Biochemist: The target is a 3-hydroxyacyl-ACP dehydratase from Streptomycetaceae, an enzyme family that removes water during fatty acid synthesis. What problem does its surface pose?

Structural biologist: It asks for two things at once. There is a greasy patch, with V46, F47 and L49 on a target helix and I73, V76 and F78 close by, which wants nonpolar side chains that fit it. Beside that runs a target strand whose backbone can hydrogen-bond with a binder segment, while R71, E72, R77, H36 and H53 add charge and polarity. The starting minibinder answers with helix 1, a loop alongside the strand, and helix 2. The structures here are models, and every effect on binding is a computed estimate of the interface, not a laboratory result.

Biochemist: These are the two chains.
Target sequence: MSAVTLLPGARILRADAEGIKTEVLVPPTAPVFAGHYPGFPIMPGVFALDAVHRAVLRHAEEVDGVRTEQREISSVRFASPVFPGDVLSVECVITRGEGARVVRAVCRTGRGKTATLRLRYEDAR
Starting binder: SEEEKKKDFFLALMIGEIPVELHSVKGPNIEKELEKAIKLALEMGKNPELAKKVREAYKKVLEKQ

Computed backbone of the complex, before any changes:
């Protein structure tokens, strides 16, 4: 798990055999918002993907005691913007089998769904 | 090439307007490309010249479509 991120310190709300749910505060101020976009700060979509990725890694470690590696991003769809100061929730439904993790993820804020993602991981020893 | 597709994907993800739908990148090094994209996005806020260069690179990706 990379140390560099916009969204450190996500809190696990639920982690079990079915998946994981986390939430994290989007910083009300951060240098990235000056550049994306001047006068209209919105969170770059890559940080939603990062939040999902970290949630999947934490699920693999906490629930199964394994390391896992991202092998495919089959789709990412952004439905609405995420703003500074929002609480971003990430909910992953994770299907495991034969050393793989198939992930359906939904990101939300207080305004509703912001993103959906479909991913595949392969567990490492 | 698949490596160019991954880089274009992460560039689009970093810059793209909402709503955006992106499909299918595969293979090794996705985590490495994600890390690079995160670092670049954080640096763009601190460096207007870098932000301009990245937006110019993204414009070229759009022209390929």
């Amino acid at each position: 798990m990379s140390a560099v991120t916009l969204l450190p310190g996500a809190r696990i709300l639920r982690a079990d055999a079915e998946g994981i749910k986390t939430e994290v505060l989007v910083p009300p101020t951060a240098p990235v918002f000056a550049g994306h976009y001047p006068g209209f700060p919105i969170m770059p979509g890559v940080f939603a993907l990062d939040a999902v990725h970290r949630a999947v890694l934490r699920h693999a470690e906490e629930v199964d005691g394994v390391r896992t590696e991202q092998r495919e991003i089959s789709s990412v769809r952004f439905a609405s913007p995420v703003f500074p100061g929002d609480v971003l929730s990430v909910e992953c439904v994770i299907t495991r089998g034969e050393g793989a993790r198939v992930v359906r993820a939904v990101c939300r804020t207080g305004r509703g769904k912001t993103a959906t993602l479909r991913l595949r991981y392969e567990d490492a020893r | 090439s698949e490596e160019e597709k991954k880089k274009d994907f992460f560039l689009a993800l970093m810059i793209g307007e909402i709503p955006v739908e992106l499909h299918s990148v595969k293979g090794p090094n996705i985590e490495k490309e994600l890390e690079k994209a995160i670092k670049l996005a954080l640096e763009m806020g601190k460096n207007p010249e870098l932000a301009k260069k990245v937006r110019e690179a993204y414009k070229k990706v759009l022209e390929k479509q």
The starting binder is the first incumbent. Take the double mutant I18M/I30Y, with one mutation in the loop and one in helix 2. Is its effect on interface affinity enhancing, neutral or detrimental?

Structural biologist: Detrimental, by prediction, so the incumbent stays. I18 lies on the target's F78, A79, S80 and P81, and M18 touches the same four. I30 covers the target's Q70, R71, E72 and I73, and so does Y30. The losses are elsewhere: binder G27 drops its backbone hydrogen bond with target R71, and E31 drops its hydrogen bond to target H53. Tyrosine's bulk and polarity may suit the strand poorly, but the pair doesn't say which mutation is at fault.

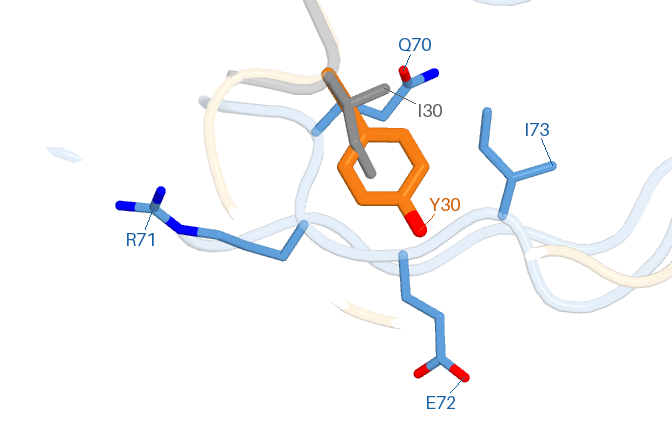
Close-up of I30Y, with the old side chain in gray, the new one in orange and the target's Q70, R71, E72 and I73 in blue. Each close-up shows one of several predicted models, with close polar atoms joined by dashes; the text goes by what most predictions agree on, which may be fewer bonds.

Biochemist: Now E21Y, in the binder's loop, which trades a negative charge for an aromatic ring. How does it affect the binder's affinity for the target?

Structural biologist: No discernible effect is predicted, and the incumbent stays. E21 sits against target R77, an opposite charge, whereas Y21 holds no lasting contact. Binder I18 also loses S80 and P81, and V20 loses its backbone pairing with target F78. With that much gone, a neutral result is surprising, and the contacts don't explain it.

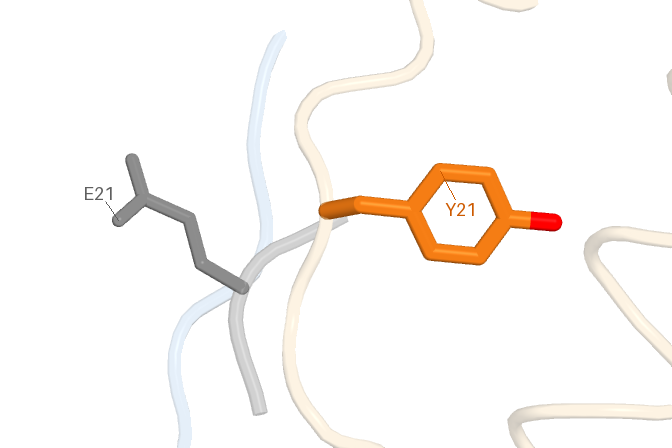
Close-up of E21Y, with the old binder laid onto the new pose and no target residue close enough to be drawn.

Biochemist: A41L enlarges a small side chain in helix 2. Tighter, looser or the same binding?

Structural biologist: The same, as modelled, so A41 remains. A41 touches only the target's F47, while L41 reaches V32 and P44 as well. Against that, binder V25 lets go of target I73, and L42 lets go of target L6. The extra greasy contact may simply be offset by those losses.

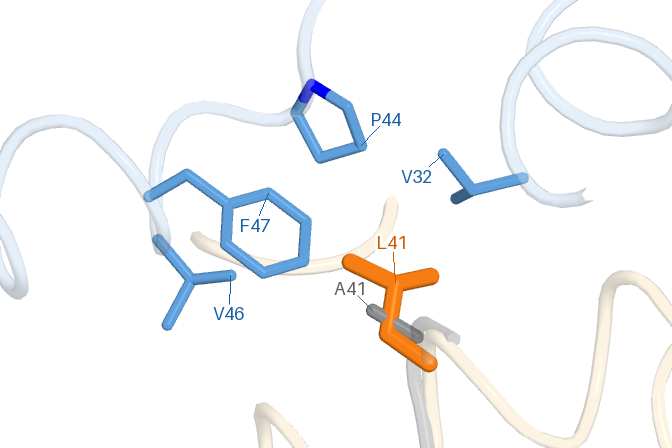
Close-up of A41L, with the target's V32, P44, V46 and F47 drawn.

Biochemist: L13N puts a polar amide in helix 1. Would this mutant bind the target less well than the incumbent?

Structural biologist: Yes, much less well, according to the prediction, and L13 stays. The leucine nestles among the target's V46, L49, V76 and F78. With N13 the model can't settle on a trustworthy placement of the binder, so there are no new contacts to read. The likely reason is polarity, since asparagine is a poor partner for four nonpolar side chains.

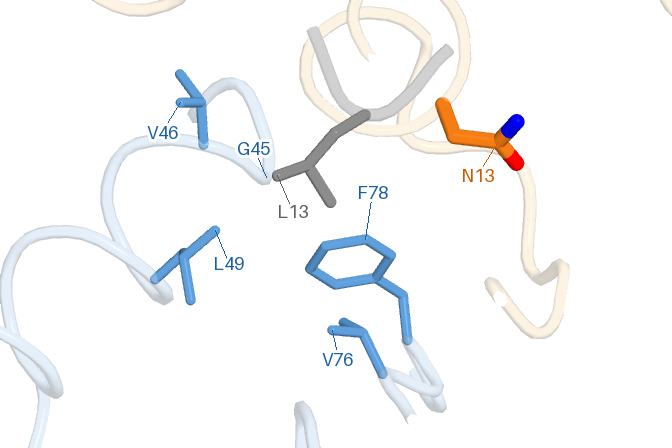
Close-up of L13N, with the target's G45, V46, L49, V76 and F78 drawn.

Biochemist: Back to position 30 in helix 2, this time alone, with I30W. Enhancing, neutral or detrimental?

Structural biologist: Detrimental, again by prediction, and I30 is kept. W30 still touches the target's Q70 and I73 but gives up R71 and E72, and binder V25 loses its contact with I73. The large ring system is probably too big to settle along this stretch of strand as isoleucine does.

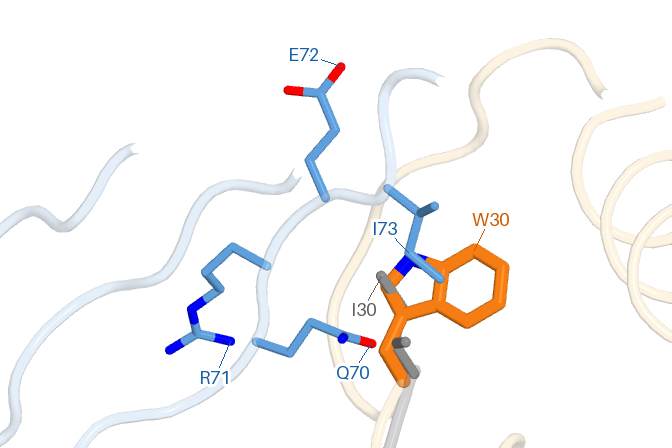
Close-up of I30W, with the target's Q70, R71, E72 and I73 drawn.

Biochemist: G45A adds a single methyl group near the end of helix 2. What happens to affinity?

Structural biologist: Affinity is predicted to increase, and G45A joins the incumbent. G45 only grazes the target around P31 and V32, while A45 rests firmly on both. Binder L42 loses its touch on target L6, evidently a tolerable price. A small nonpolar group facing a proline and a valine is a plausible source of the gain.

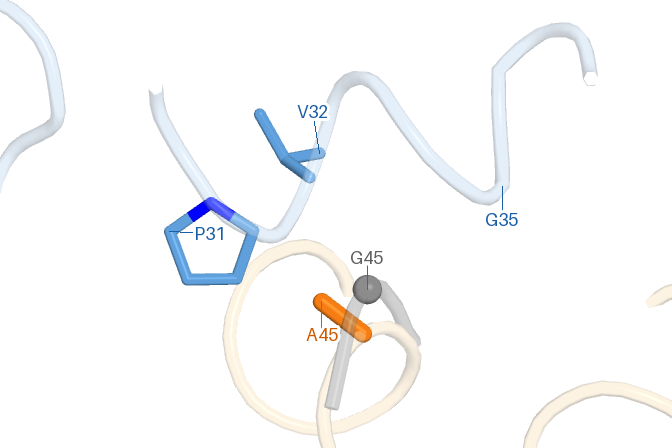
Close-up of G45A, with the target's P31, V32 and G35 drawn.

Biochemist: K26M/L42M places methionine at two sites, one in the loop and one in helix 2. Tighter, looser or the same?

Structural biologist: Looser, and by a wide margin in the prediction, so neither mutation is carried forward. In the incumbent, K26 lies against target E72, its opposite in charge, and L42 lies on target F47. The double mutant gives no dependable pose, so its contacts can't be compared. K26M does remove a favorable charge pairing, but nothing here separates its effect from that of L42M.

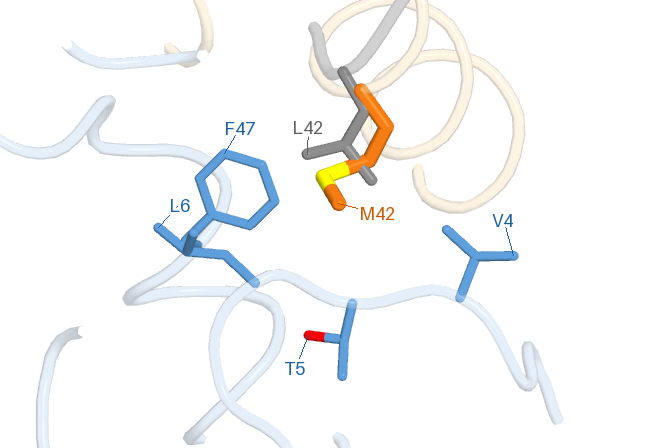
Close-up of L42M, with the target's V4, T5, L6 and F47 drawn.

Biochemist: V20F/I30L pairs a larger, aromatic residue in the loop with a reshaped aliphatic one in helix 2. Would it bind less well than the incumbent?

Structural biologist: No, it is expected to bind better, and both mutations are carried forward. F20 keeps V20's place on target F78, backbone hydrogen bonds included. L30 holds Q70, R71 and E72 but not I73. Nearby, binder P19 picks up target A79, while L13 loses G45 and L49. An aromatic ring offers F78 more nonpolar surface, which may help, though the two mutations can't be credited separately.

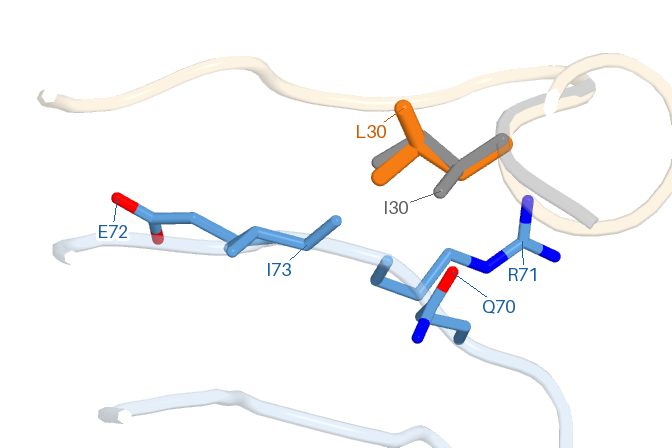
Close-up of I30L, with the target's Q70, R71, E72 and I73 drawn.

Biochemist: F20M/E21G changes two neighbors in the loop, removing a ring and a charge. Enhancing, neutral or detrimental?

Structural biologist: Neutral, as computed, so F20 and E21 stay. Neither M20 nor G21 keeps a lasting hold on the target, so the contacts with F78 and R77 vanish, and binder I18 lets go of F78, S80 and P81. In return, F9 reaches target V76, I15 gains a backbone hydrogen bond to target H36, and S24 touches target S74. Those gains may balance the losses, which suggests that the loop can settle in more than one way.

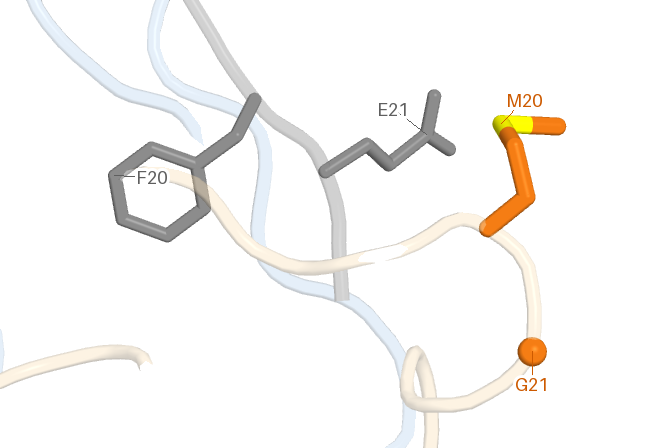
Close-up of F20M/E21G, with the old binder laid onto the new pose and no target residue close enough to be drawn.

Biochemist: K39R, in helix 2, swaps one positive side chain for another. What is its effect on affinity?

Structural biologist: No discernible effect is predicted, and K39 stays. Lysine and arginine both lie against target V4. With the charge kept and the contact unchanged, there is little reason for the binding to move.

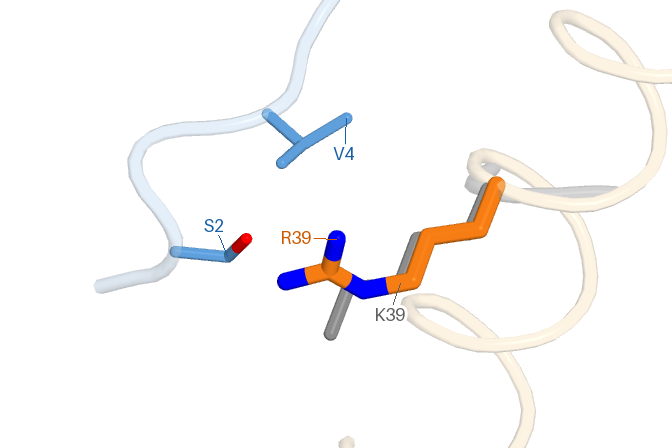
Close-up of K39R, with the target's S2 and V4 drawn.

Biochemist: I18P puts a proline in the loop, directly before P19. Tighter, looser or the same?

Structural biologist: Tighter, in the prediction, and P18 enters the incumbent. P18 holds the same target residues as I18 did, namely F78, S80 and P81. Elsewhere, binder L13 regains G45 and L49, and F9 reaches V76, while I38 loses V46. Proline is compact and still nonpolar, which would explain why the local contact survives. The improvement itself may come from the better seating of helix 1.

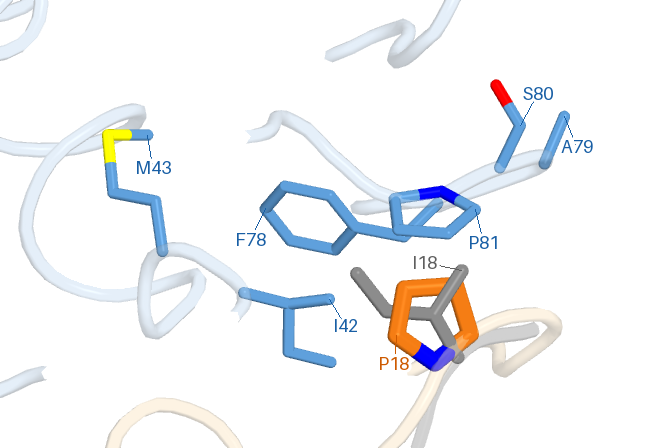
Close-up of I18P, with the target's I42, M43, F78, A79, S80 and P81 drawn.

Biochemist: G16A/K36E combines a methyl group in the loop just after helix 1 with a charge reversal in helix 2. Would this mutant bind less well?

Structural biologist: No, the model expects it to bind better, and both mutations are kept. The contacts hardly say why. G16 merely brushes the target's H36 and Y37, and A16 has no stable contact there. Position 36 doesn't touch the target with either residue. The one gain is binder I38 returning to target V46, so the cause stays open, as does the share of each mutation.

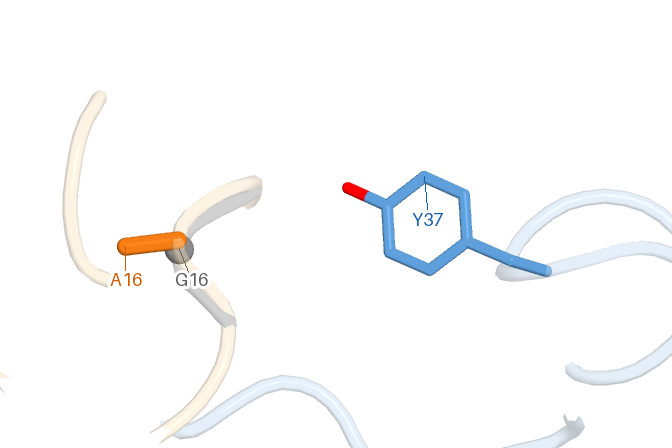
Close-up of G16A, with the target's Y37 drawn.

Biochemist: F20W/G27P enlarges the ring at position 20 and puts a proline further along the loop. Enhancing, neutral or detrimental?

Structural biologist: Strongly detrimental, by prediction, so F20 and G27 remain. F20 covers target F78 and pairs with its backbone, and G27 pairs with the backbone of target R71. The double mutant yields no pose worth trusting. Tryptophan's extra size and proline's limited backbone hydrogen bonding are both possible causes, and this result can't choose between them.

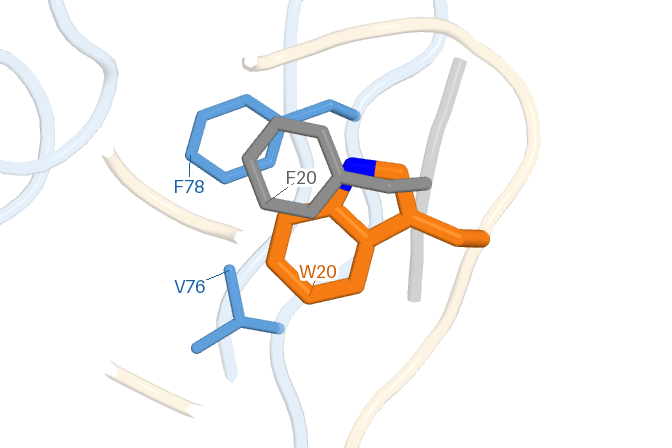
Close-up of F20W, with the target's V76 and F78 drawn.

Biochemist: L42N makes a helix 2 position polar. What does that do to affinity?

Structural biologist: Affinity is predicted to decrease, and L42 stays. L42 rests on the target's T5 and F47. N42 gives up both, and its side chain hydrogen-bonds to the backbone of target V4 instead. Binder I38 also leaves V4, and E35 leaves target S2. One polar contact probably doesn't repay the nonpolar contact lost at F47.

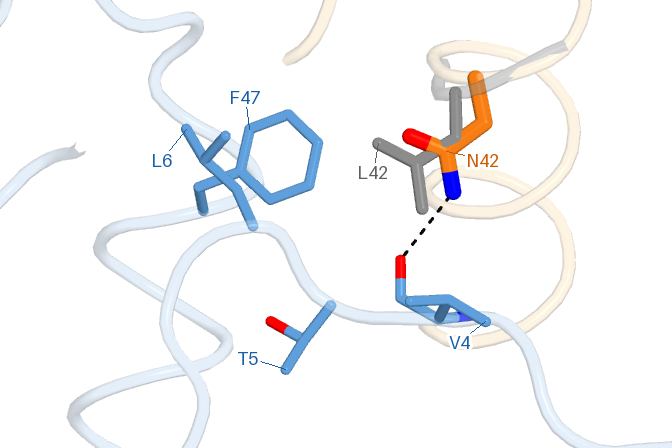
Close-up of L42N, with the target's V4, T5, L6 and F47 drawn.

Biochemist: F20L/L22D removes a ring and introduces a negative charge two residues later in the loop. Tighter, looser or the same?

Structural biologist: Looser, as modelled, so neither is adopted. L20 keeps the contact and backbone pairing with target F78. D22 gains hydrogen bonds to target S75 and to the backbone of V76, and it touches R77, but it no longer covers the V76 side chain as L22 does. Binder E21 also loses R77. Putting a charge where a greasy residue sat may be the cost, though F20L could contribute too.

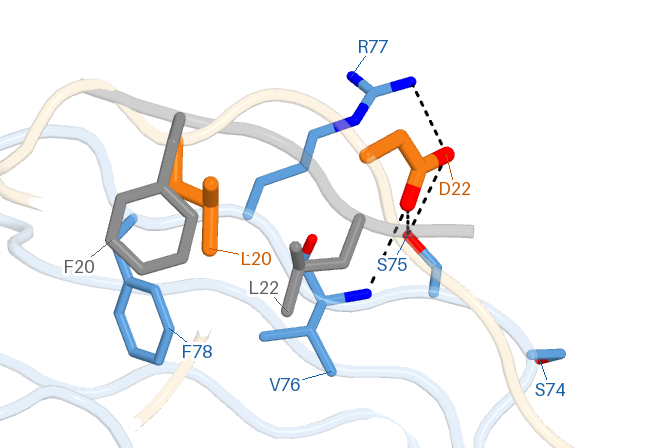
Close-up of F20L/L22D, with the target's S74, S75, V76, R77 and F78 drawn.

Biochemist: F20T tests position 20 by itself, with a small, partly polar residue. Would it bind less well than the incumbent?

Structural biologist: Yes, less well, in the prediction, and F20 holds its place. T20 still touches target F78 and keeps the backbone pairing. Further off, binder L13 loses G45 and L49, and I15 loses its backbone hydrogen bond to H36. Threonine offers F78 less nonpolar surface than phenylalanine, which probably matters.

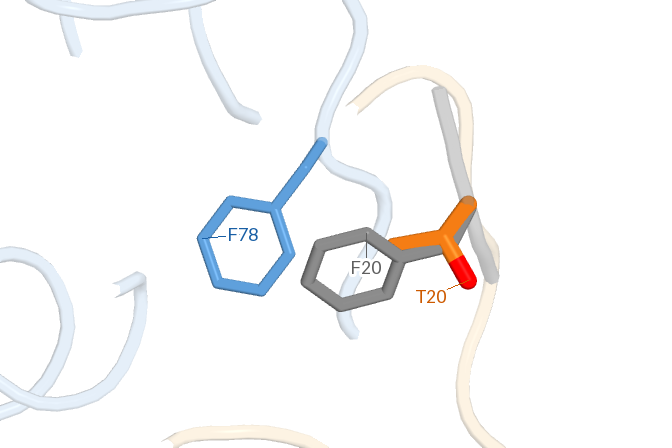
Close-up of F20T, with the target's F78 drawn.

Biochemist: V25M lengthens a side chain in the loop. Enhancing, neutral or detrimental?

Structural biologist: Detrimental, the model predicts, so V25 stays. The backbone hydrogen bond with target I73 survives, but M25's side chain no longer rests on I73 as valine's does. Binder F9 and L13 also lose contacts with V76, G45 and L49. Methionine's greater length may be a poor match for the space beside I73.

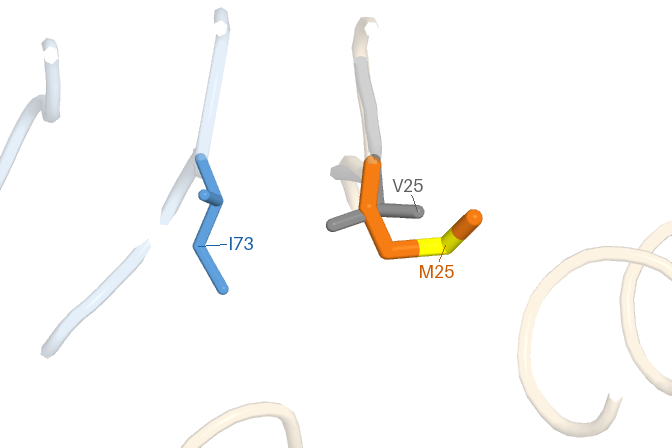
Close-up of V25M, with the target's I73 drawn.

Biochemist: L22M, also in the loop, swaps one nonpolar residue for another. How does affinity respond?

Structural biologist: It is predicted to decrease, and L22 stays. M22 keeps both the contact with target V76 and the backbone pairing there. Binder S24 even gains a backbone hydrogen bond with target S74, while L30 loses I73. That single loss is thin evidence, so the contacts leave the result largely unexplained.

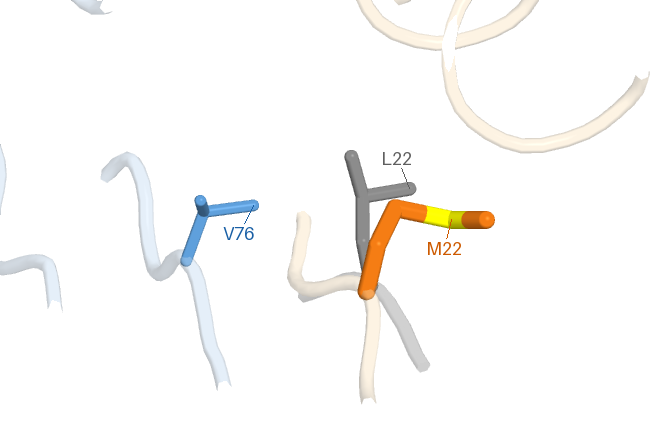
Close-up of L22M, with the target's V76 drawn.

Biochemist: Which design stands as the overall best, then?

Structural biologist: The incumbent carrying G16A, I18P, V20F, I30L, K36E and G45A. It is predicted to bind far better than the starting binder.
Final binder: SEEEKKKDFFLALMIAEPPFELHSVKGPNLEKELEEAIKLALEMAKNPELAKKVREAYKKVLEKQ

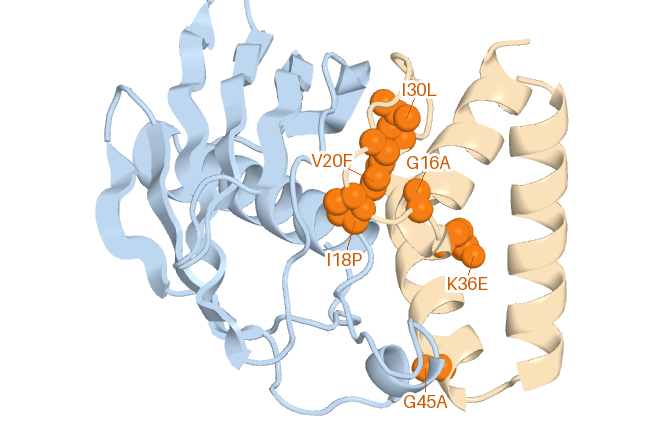
The whole final complex, with the target in pale blue, the binder in pale orange and the side chains that differ from the start as orange spheres.

Biochemist: What does this target want from a binder?

Structural biologist: The predictions favor a nonpolar core first. Binder L13 belongs among the target's V46, L49 and F78, and asparagine there is heavily penalized. L42 should stay greasy against F47, since asparagine is unfavorable. Methionine there is tested only alongside K26M, so it remains unresolved. At position 45, alanine is favored over glycine beside P31 and V32.

Biochemist: And along the strand?

Structural biologist: There the predictions favor backbone pairing plus side chains of the right size. V25 and L22 both do better than methionine, and aspartate at 22 also does poorly, though in company with F20L. Position 30 suits leucine or isoleucine; tryptophan is unfavorable alone, and tyrosine in a pair. Phenylalanine at 20 beats threonine opposite F78, but its advantage over valine is seen only together with I30L. Proline at 18 is favored over isoleucine.

Biochemist: Where is there freedom?

Structural biologist: K39 tolerates arginine, and A41 tolerates leucine without gaining from it. E21 faces R77 with a matching charge, yet replacing it with tyrosine costs nothing in the prediction, so that pairing looks optional. G16A and K36E help as a pair, for reasons the contacts don't show. The things to avoid are polar residues in the greasy patch, oversized rings at position 30, and the F20W/G27P and K26M/L42M combinations, whose individual culprits remain unknown.